Shaping a minibinder against YpeA

An arginine projects from a helix of YpeA, a protein from Candidatus Methanoplasma termitum, offering a binder both a charged tip and a long hydrocarbon stem. The site around it includes a tyrosine, aliphatic side chains and a proline-rich loop.

The target sequence is MEIVRACEDDLPEILALQRLAFYDNSIRYGDPNMPPMPQTLDELRAESKGKVFLKAIENGKIVGTIRGHMDGEICRVSKVMVLPDHQNRGIAHKLLDAIEDEFRVRVFELKTGYLDDKNIHLYKKVGYVLTGEKFWETETLCFVRMRKEKNSPP

The starting minibinder, 85 residues long, is QRIDALEFFLRLDEFVEKQGNPEEIWRAFGEAFQKVFERKGVKLPEPFGEIPEEALEELLEKLRKAKTLEEAEKAFEEFLEKLAQ

All structures and binding effects here are predicted by computation, and none is measured in a laboratory. Each round mutates the current lead, the best design so far. Residues belong to the binder unless marked as the target's.

How is F9→Y/L10→Y/E17→M predicted to fare against the starting design? In the first helix, F9 lies against target A16, R19, L20 and Y23, L10 meets target A16, and E17 touches target L41 and hydrogen-bonds to its backbone. It fares far worse. No reliable binding arrangement emerges, so contacts cannot show which mutation is responsible.

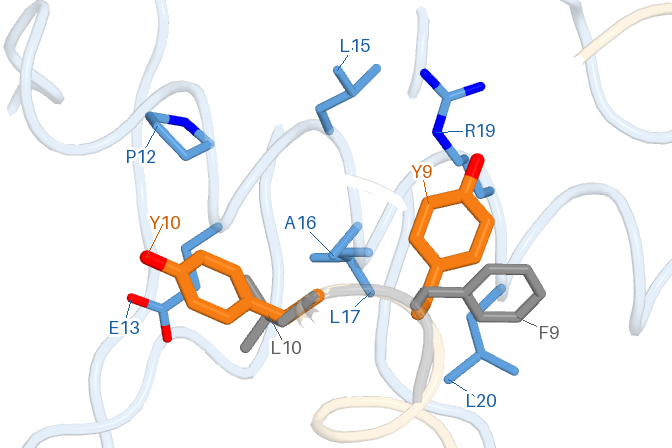
F9→Y/L10→Y overlaid on the earlier pose near target A16, R19 and L20, with old side chains gray, new ones orange and target residues blue. In every panel, a dashed line is a polar contact in that particular model; a bond that most other predictions lack is treated as absent in the text.

Which direction does predicted binding move with E23→Q/R27→N? In the second helix, E23 sits near the like charge of target E43, and R27 rests on target P38. It moves sharply downward. The variant cannot be placed with confidence, and any relief of charge repulsion is apparently outweighed.

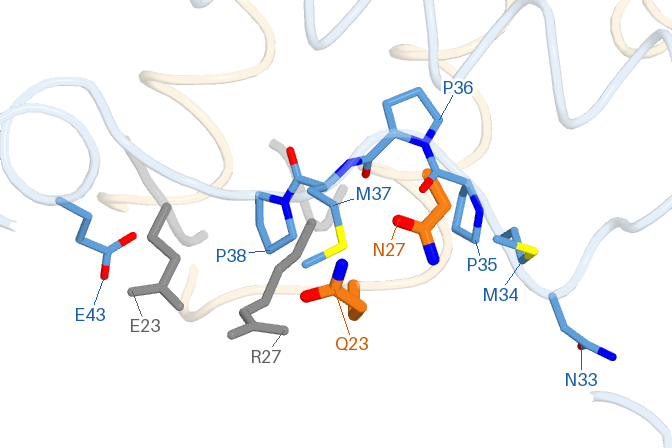
E23→Q/R27→N overlaid on the earlier pose near target P38 and E43.

Is modelled binding better after L10→M/D13→W, or not? L10 touches target A16, while D13, also in the first helix, forms a salt bridge with target R19. It is much worse. The binder's position becomes uncertain. Tryptophan cannot supply the charge that pairs with arginine, a plausible cost, though either mutation could matter.

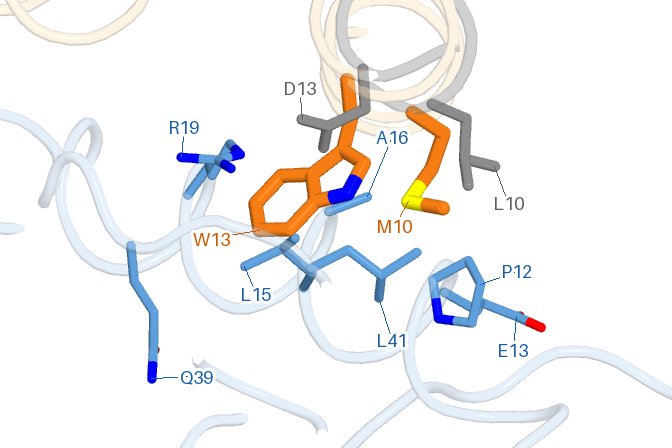
L10→M/D13→W overlaid on the earlier pose near target A16 and R19.

How does D13→Y/F37→L/E38→W fare in the prediction? D13 pairs with target R19, and in the second helix F37 covers target G30 and P32, with E38 also meeting that proline. It fares far worse. Y13 touches target P12 and L41, L37 meets target I27, and W38 spans target G30 to P32. Q34 gains a hydrogen bond to the target backbone, but the salt bridge disappears, E17 leaves target L41, and P22 leaves target T40. Those losses probably outweigh the gains.

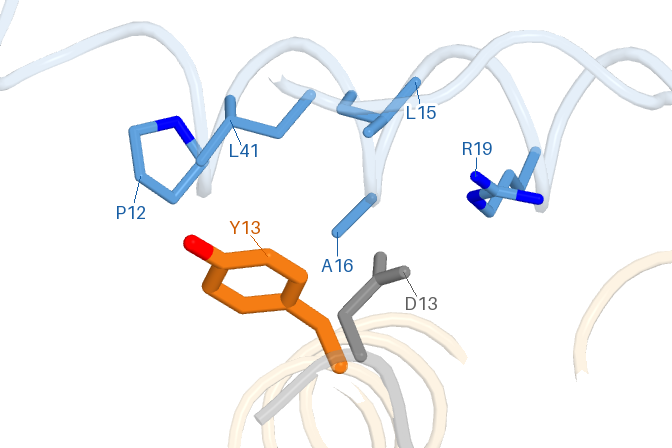
D13→Y among target P12, R19 and L41.

Which way does computed binding move with G30→E/L44→Y? The binder's G30, in the second helix, has no lasting partner, and loop residue L44 leans on target I27. It moves downward. E30 reaches target P36 and Y44 keeps target I27, while P47 loses target D24. A charge beside proline or extra bulk in the loop may fit poorly.

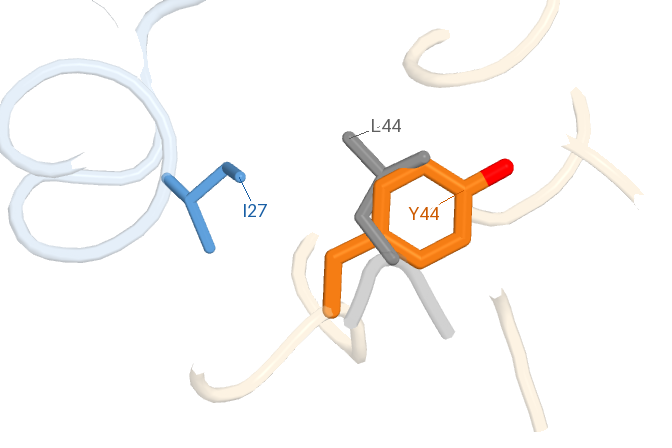
L44→Y beside target I27.

Is binding expected to improve with L44→K alone, replacing the leucine against target I27? No, it is worse. K44 only grazes target I27 and R28, while P45 picks up target I27 and P47 loses target D24. A charged side chain probably covers the isoleucine less well, especially with an arginine nearby.

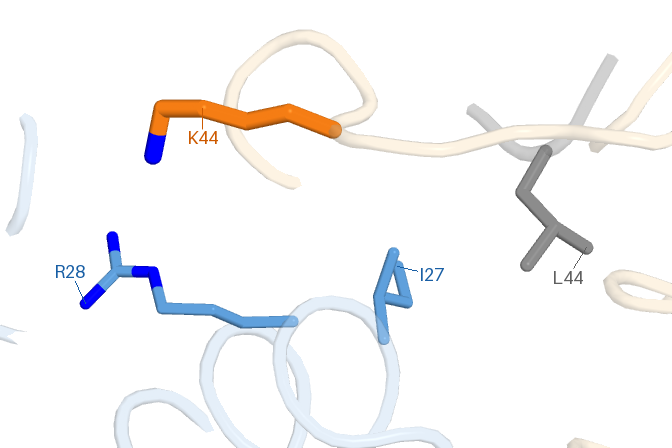
L44→K near target I27 and R28, with the old binder overlaid on the new pose.

How is P22→Y/G30→W predicted to fare? P22, early in the second helix, sits against target T40, while the binder's G30 has no regular contact. It fares worse. Y22 keeps target T40 and hydrogen-bonds to target R19. W30 nestles among target F22, Y23, S26, M34 and P36, hydrogen-bonding to the methionine's backbone. However, E17 loses target L41 and R27 loses target P38, suggesting that the large rings gain their contacts by displacing useful ones.

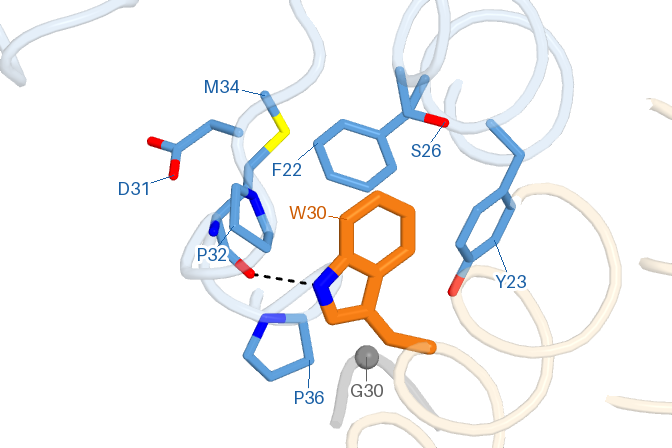
G30→W among target F22, Y23, S26, M34 and P36.

Which direction does modelled binding take with F48→M, at a loop position resting on target Y23? It moves upward, and this variant becomes the current lead. M48 keeps the tyrosine contact, E46 gains target I27, and P47 gives up target D24. Methionine is hydrophobic but more flexible than phenylalanine, which may let the loop settle more comfortably.

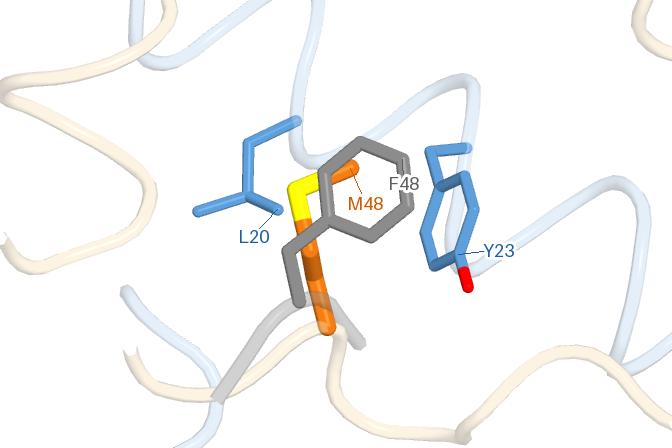
F48→M beside target L20 and Y23.

Is predicted binding better after E17→L/R27→K/F37→Q, or not? E17 holds the backbone of target L41, R27 meets target P38, and F37 now covers target I27, G30 and P32. It is worse. L17 touches target L41 without the hydrogen bond, K27 merely brushes target P36, and Q37 trades the ring's contacts for a hydrogen bond to the backbone of target S26. Any of these exchanges could contribute.

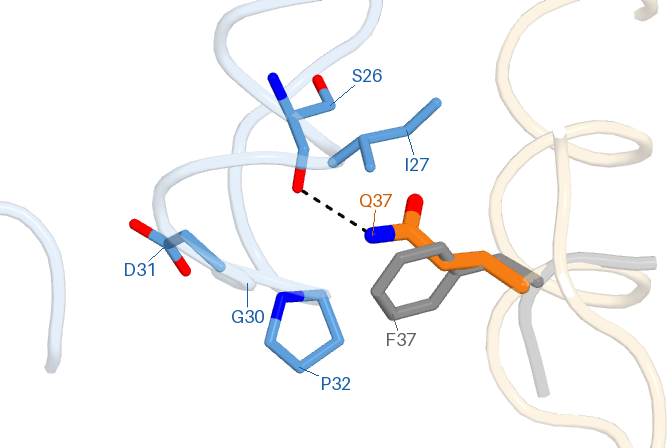
F37→Q near target S26, I27, G30 and P32.

How does F37→A/L44→I compare with the current lead in the prediction? F37 spans target I27, G30 and P32, while L44 lightly touches target Y23 and I27. It fares far worse. I44 sits more firmly on both partners, but A37 makes no lasting contact. Hydrogen bonds from Q34 to target N33 and from the P45 backbone to target Y23 also vanish. Losing the ring is a likely cause, though it is not tested alone.

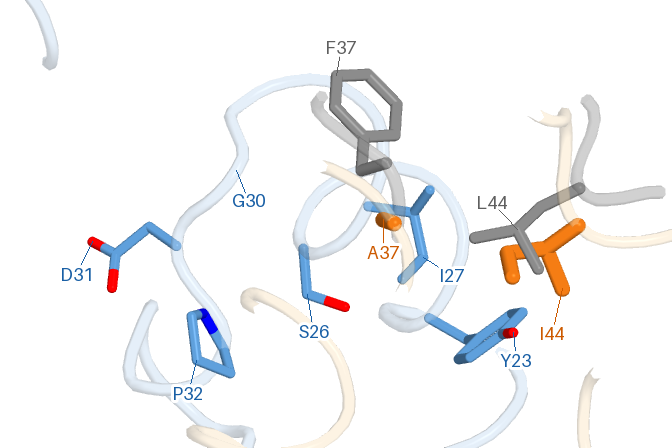
F37→A/L44→I near target Y23, I27 and P32.

Which way is binding expected to move with L6→A/F9→H/M48→I? In the first helix, L6 contacts target A16, L17 and L83, and F9 contacts target A16, R19 and L20. M48 meets target Y23. It moves steeply downward. No dependable pose is found. Smaller or more polar side chains may weaken the helix's hydrophobic face, but the loop mutation could also contribute.

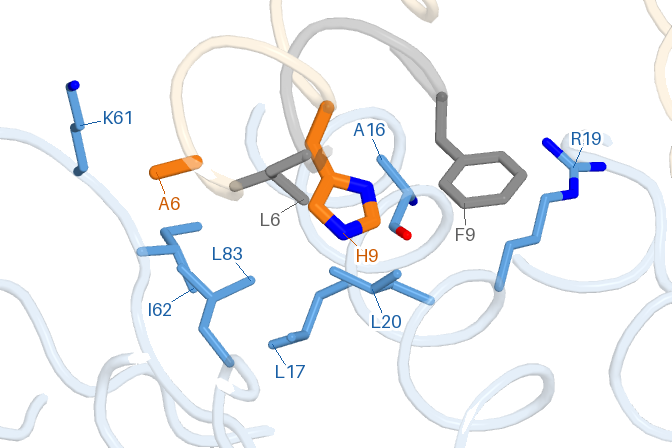
L6→A/F9→H near target A16, L17, L20 and L83.

Is computed binding better after G30→A/Q34→K/E73→Q? The binder's G30 skims target P36, Q34 touches target P32 and hydrogen-bonds to target N33, and E73, in the fourth helix, has no steady target partner. Yes, it is better, and all three mutations are carried forward. K34 keeps target P32 without the hydrogen bond, A30 and Q73 make no lasting contacts, and W26 gains target M37. Alanine may steady the second helix, but the contacts do not single out a cause.

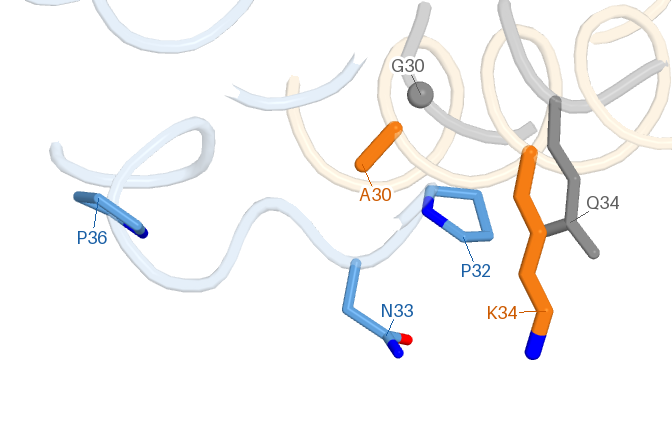
G30→A/Q34→K near target P32, N33 and P36.

How is E38→K/E46→S/M48→F expected to fare? E38 touches target P32, and loop residue E46 meets target I27 and forms a salt bridge with target R28. M48 rests on target Y23, its backbone hydrogen-bonded to target D24. It fares about equally, so the current lead stays. K38 loses contact, S46 keeps target I27 and hydrogen-bonds to target D24, and F48 retains the tyrosine. Gains and losses may cancel, or each may be small.

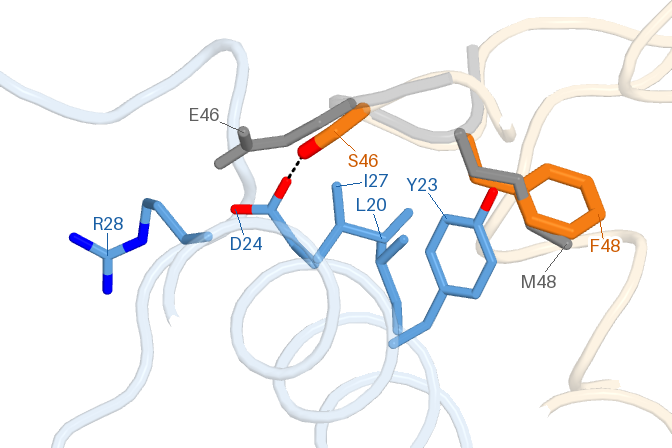
E46→S/M48→F near target Y23, D24, I27 and R28.

Which direction does predicted binding move with L6→V/E46→G? L6 lies against target A16, L17 and L83, while E46 touches target I27 and pairs with target R28. It moves upward, and both mutations join the current lead. V6 only brushes target A16, L20 and L83, G46 skims target D24 and I27, and L10 gains target P12. Lighter contacts do not readily explain the gain, though smaller residues may let the binder seat better.

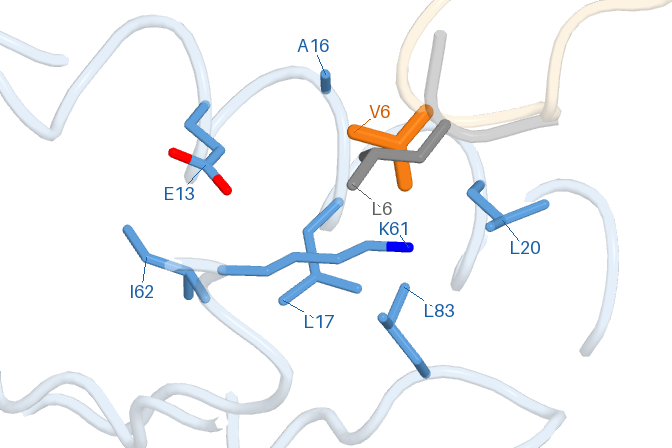
L6→V among target A16, L17, L20 and L83.

Is modelled binding better after E17→M/R27→L, or not? E17 hydrogen-bonds to the backbone of target L41, and R27 lies along target P38. It is far worse. M17 still touches the leucine but loses the bond, and L27 scarcely reaches the proline. As with the earlier mutations at these positions, the glutamate's hydrogen bond, the arginine's reach, or both seem to matter.

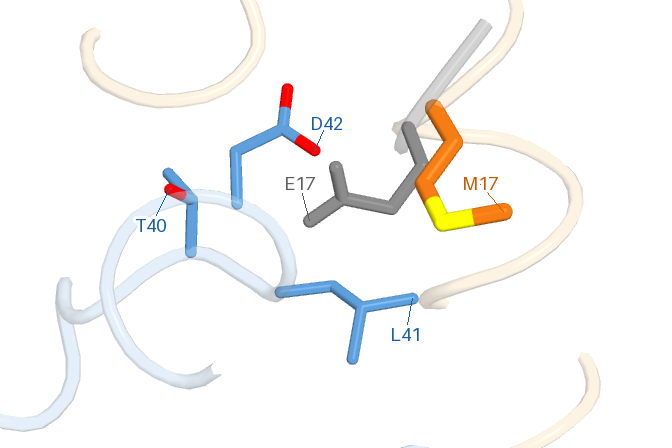
E17→M beside target T40, L41 and D42.

How does P22→V, replacing the proline against target T40, fare in the prediction? It fares far worse. V22 still touches the threonine, but E17 loses both its hydrogen bond and its packing with target L41. This single mutation suggests that proline's constrained ring shapes the start of the second helix in a way that keeps E17 in position.

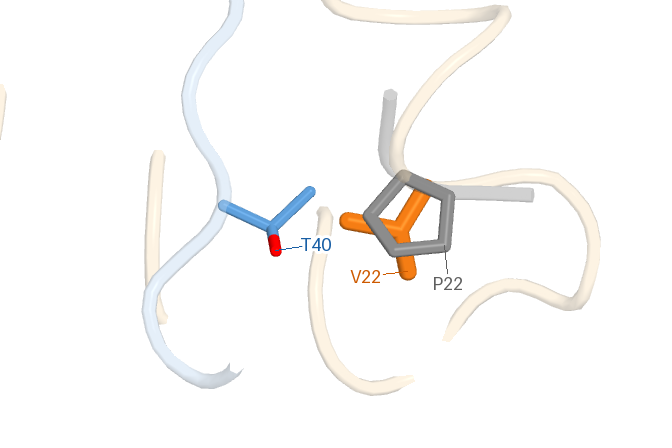
P22→V beside target T40.

Which way does computed binding go with A5→V/K34→P/P45→R? A5, in the first helix, touches target L20, K34 meets target P32, and the backbone of loop residue P45 hydrogen-bonds to target Y23. It goes sharply downward. All three contacts persist, so they do not explain the drop. Proline lacks the backbone hydrogen that a helix uses for bonding, making strain at position 34 one possibility.

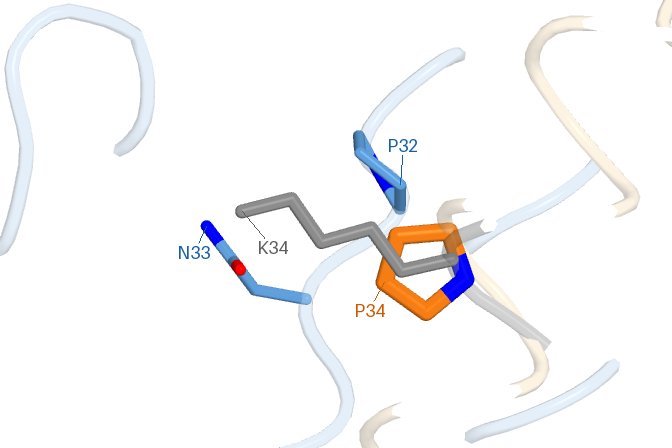
K34→P beside target P32 and N33.

Is binding predicted to be better after F33→Q? This second-helix ring sits among target Y23, S26, I27 and P32. No, it is far worse. Q33 touches target Y23 and hydrogen-bonds to its backbone and to target S26, but no longer reaches target I27 or P32. W26 also loses target M37. The new hydrogen bonds apparently cannot replace a broad nonpolar surface.

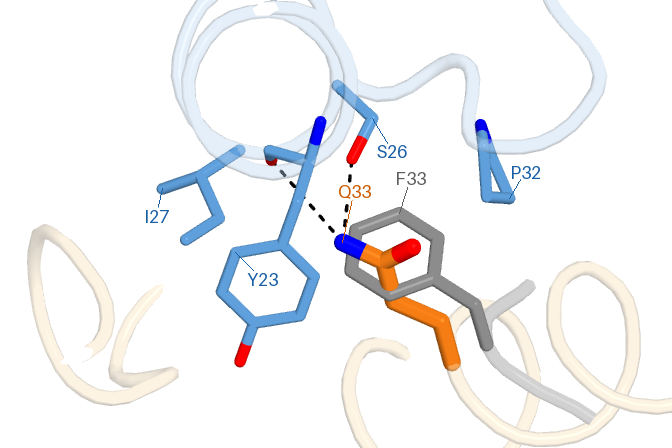
F33→Q among target Y23, S26, I27 and P32.

How is A5→G/P22→L/E38→K expected to fare? A5 meets target L20, P22 meets target T40, and E38 grazes target P32. It fares far worse. G5 hardly reaches its partner and K38 has none. L22 keeps target T40, yet E17 loses target L41 and R27 loses target P38. Every replacement of P22 comes with that same E17 loss, which points toward the proline, although glycine may also loosen the first helix.

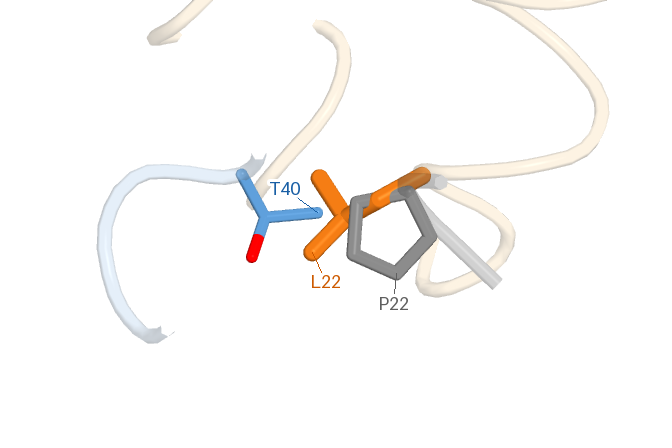
P22→L beside target T40.

The best design overall carries L6→V/G30→A/Q34→K/E46→G/F48→M/E73→Q. It is predicted to bind far better than the start, with a confidently modelled interface.

Its sequence is QRIDAVEFFLRLDEFVEKQGNPEEIWRAFAEAFKKVFERKGVKLPGPMGEIPEEALEELLEKLRKAKTLEEAQKAFEEFLEKLAQ

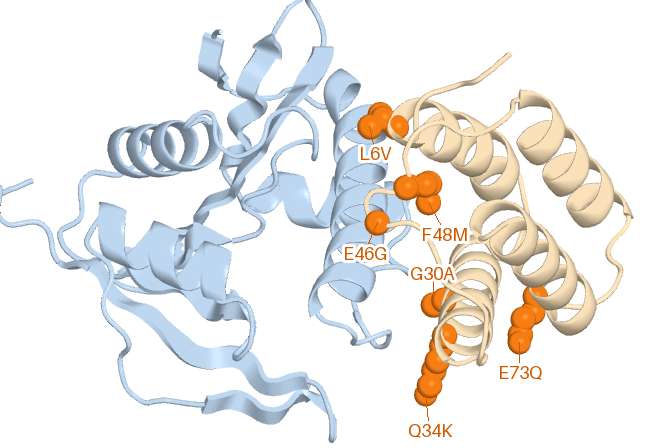
The final complex, with the target pale blue, the binder pale orange and side chains that differ from the start as orange spheres.

Against YpeA, the predictions favor a hydrophobic face supported by well-placed acids. On the first helix, A5, F9 and L10 cover the patch around target A16 and L20. D13 pairs with target R19, and E17 hydrogen-bonds to the backbone of target L41, though neither acid is mutated alone. D4 pairs with target K61, and W26 lies across target R19, M37 and P38, but their importance is untested.

On the second helix, single mutations give the clearest support to proline at 22 and phenylalanine at 33. Combined mutations suggest keeping arginine at 27 and an aromatic ring at 37, over target I27 and P32. In the loop, the predictions favor leucine at 44 and methionine at 48, against target I27 and Y23. Small residues at 6, 30 and 46 are accommodated, with benefits seen only in combination.

The predictions argue against a positive charge at 44, bulky additions that displace existing contacts, polar replacements for the interface's aromatic rings, and changes that pull E17 away from target L41.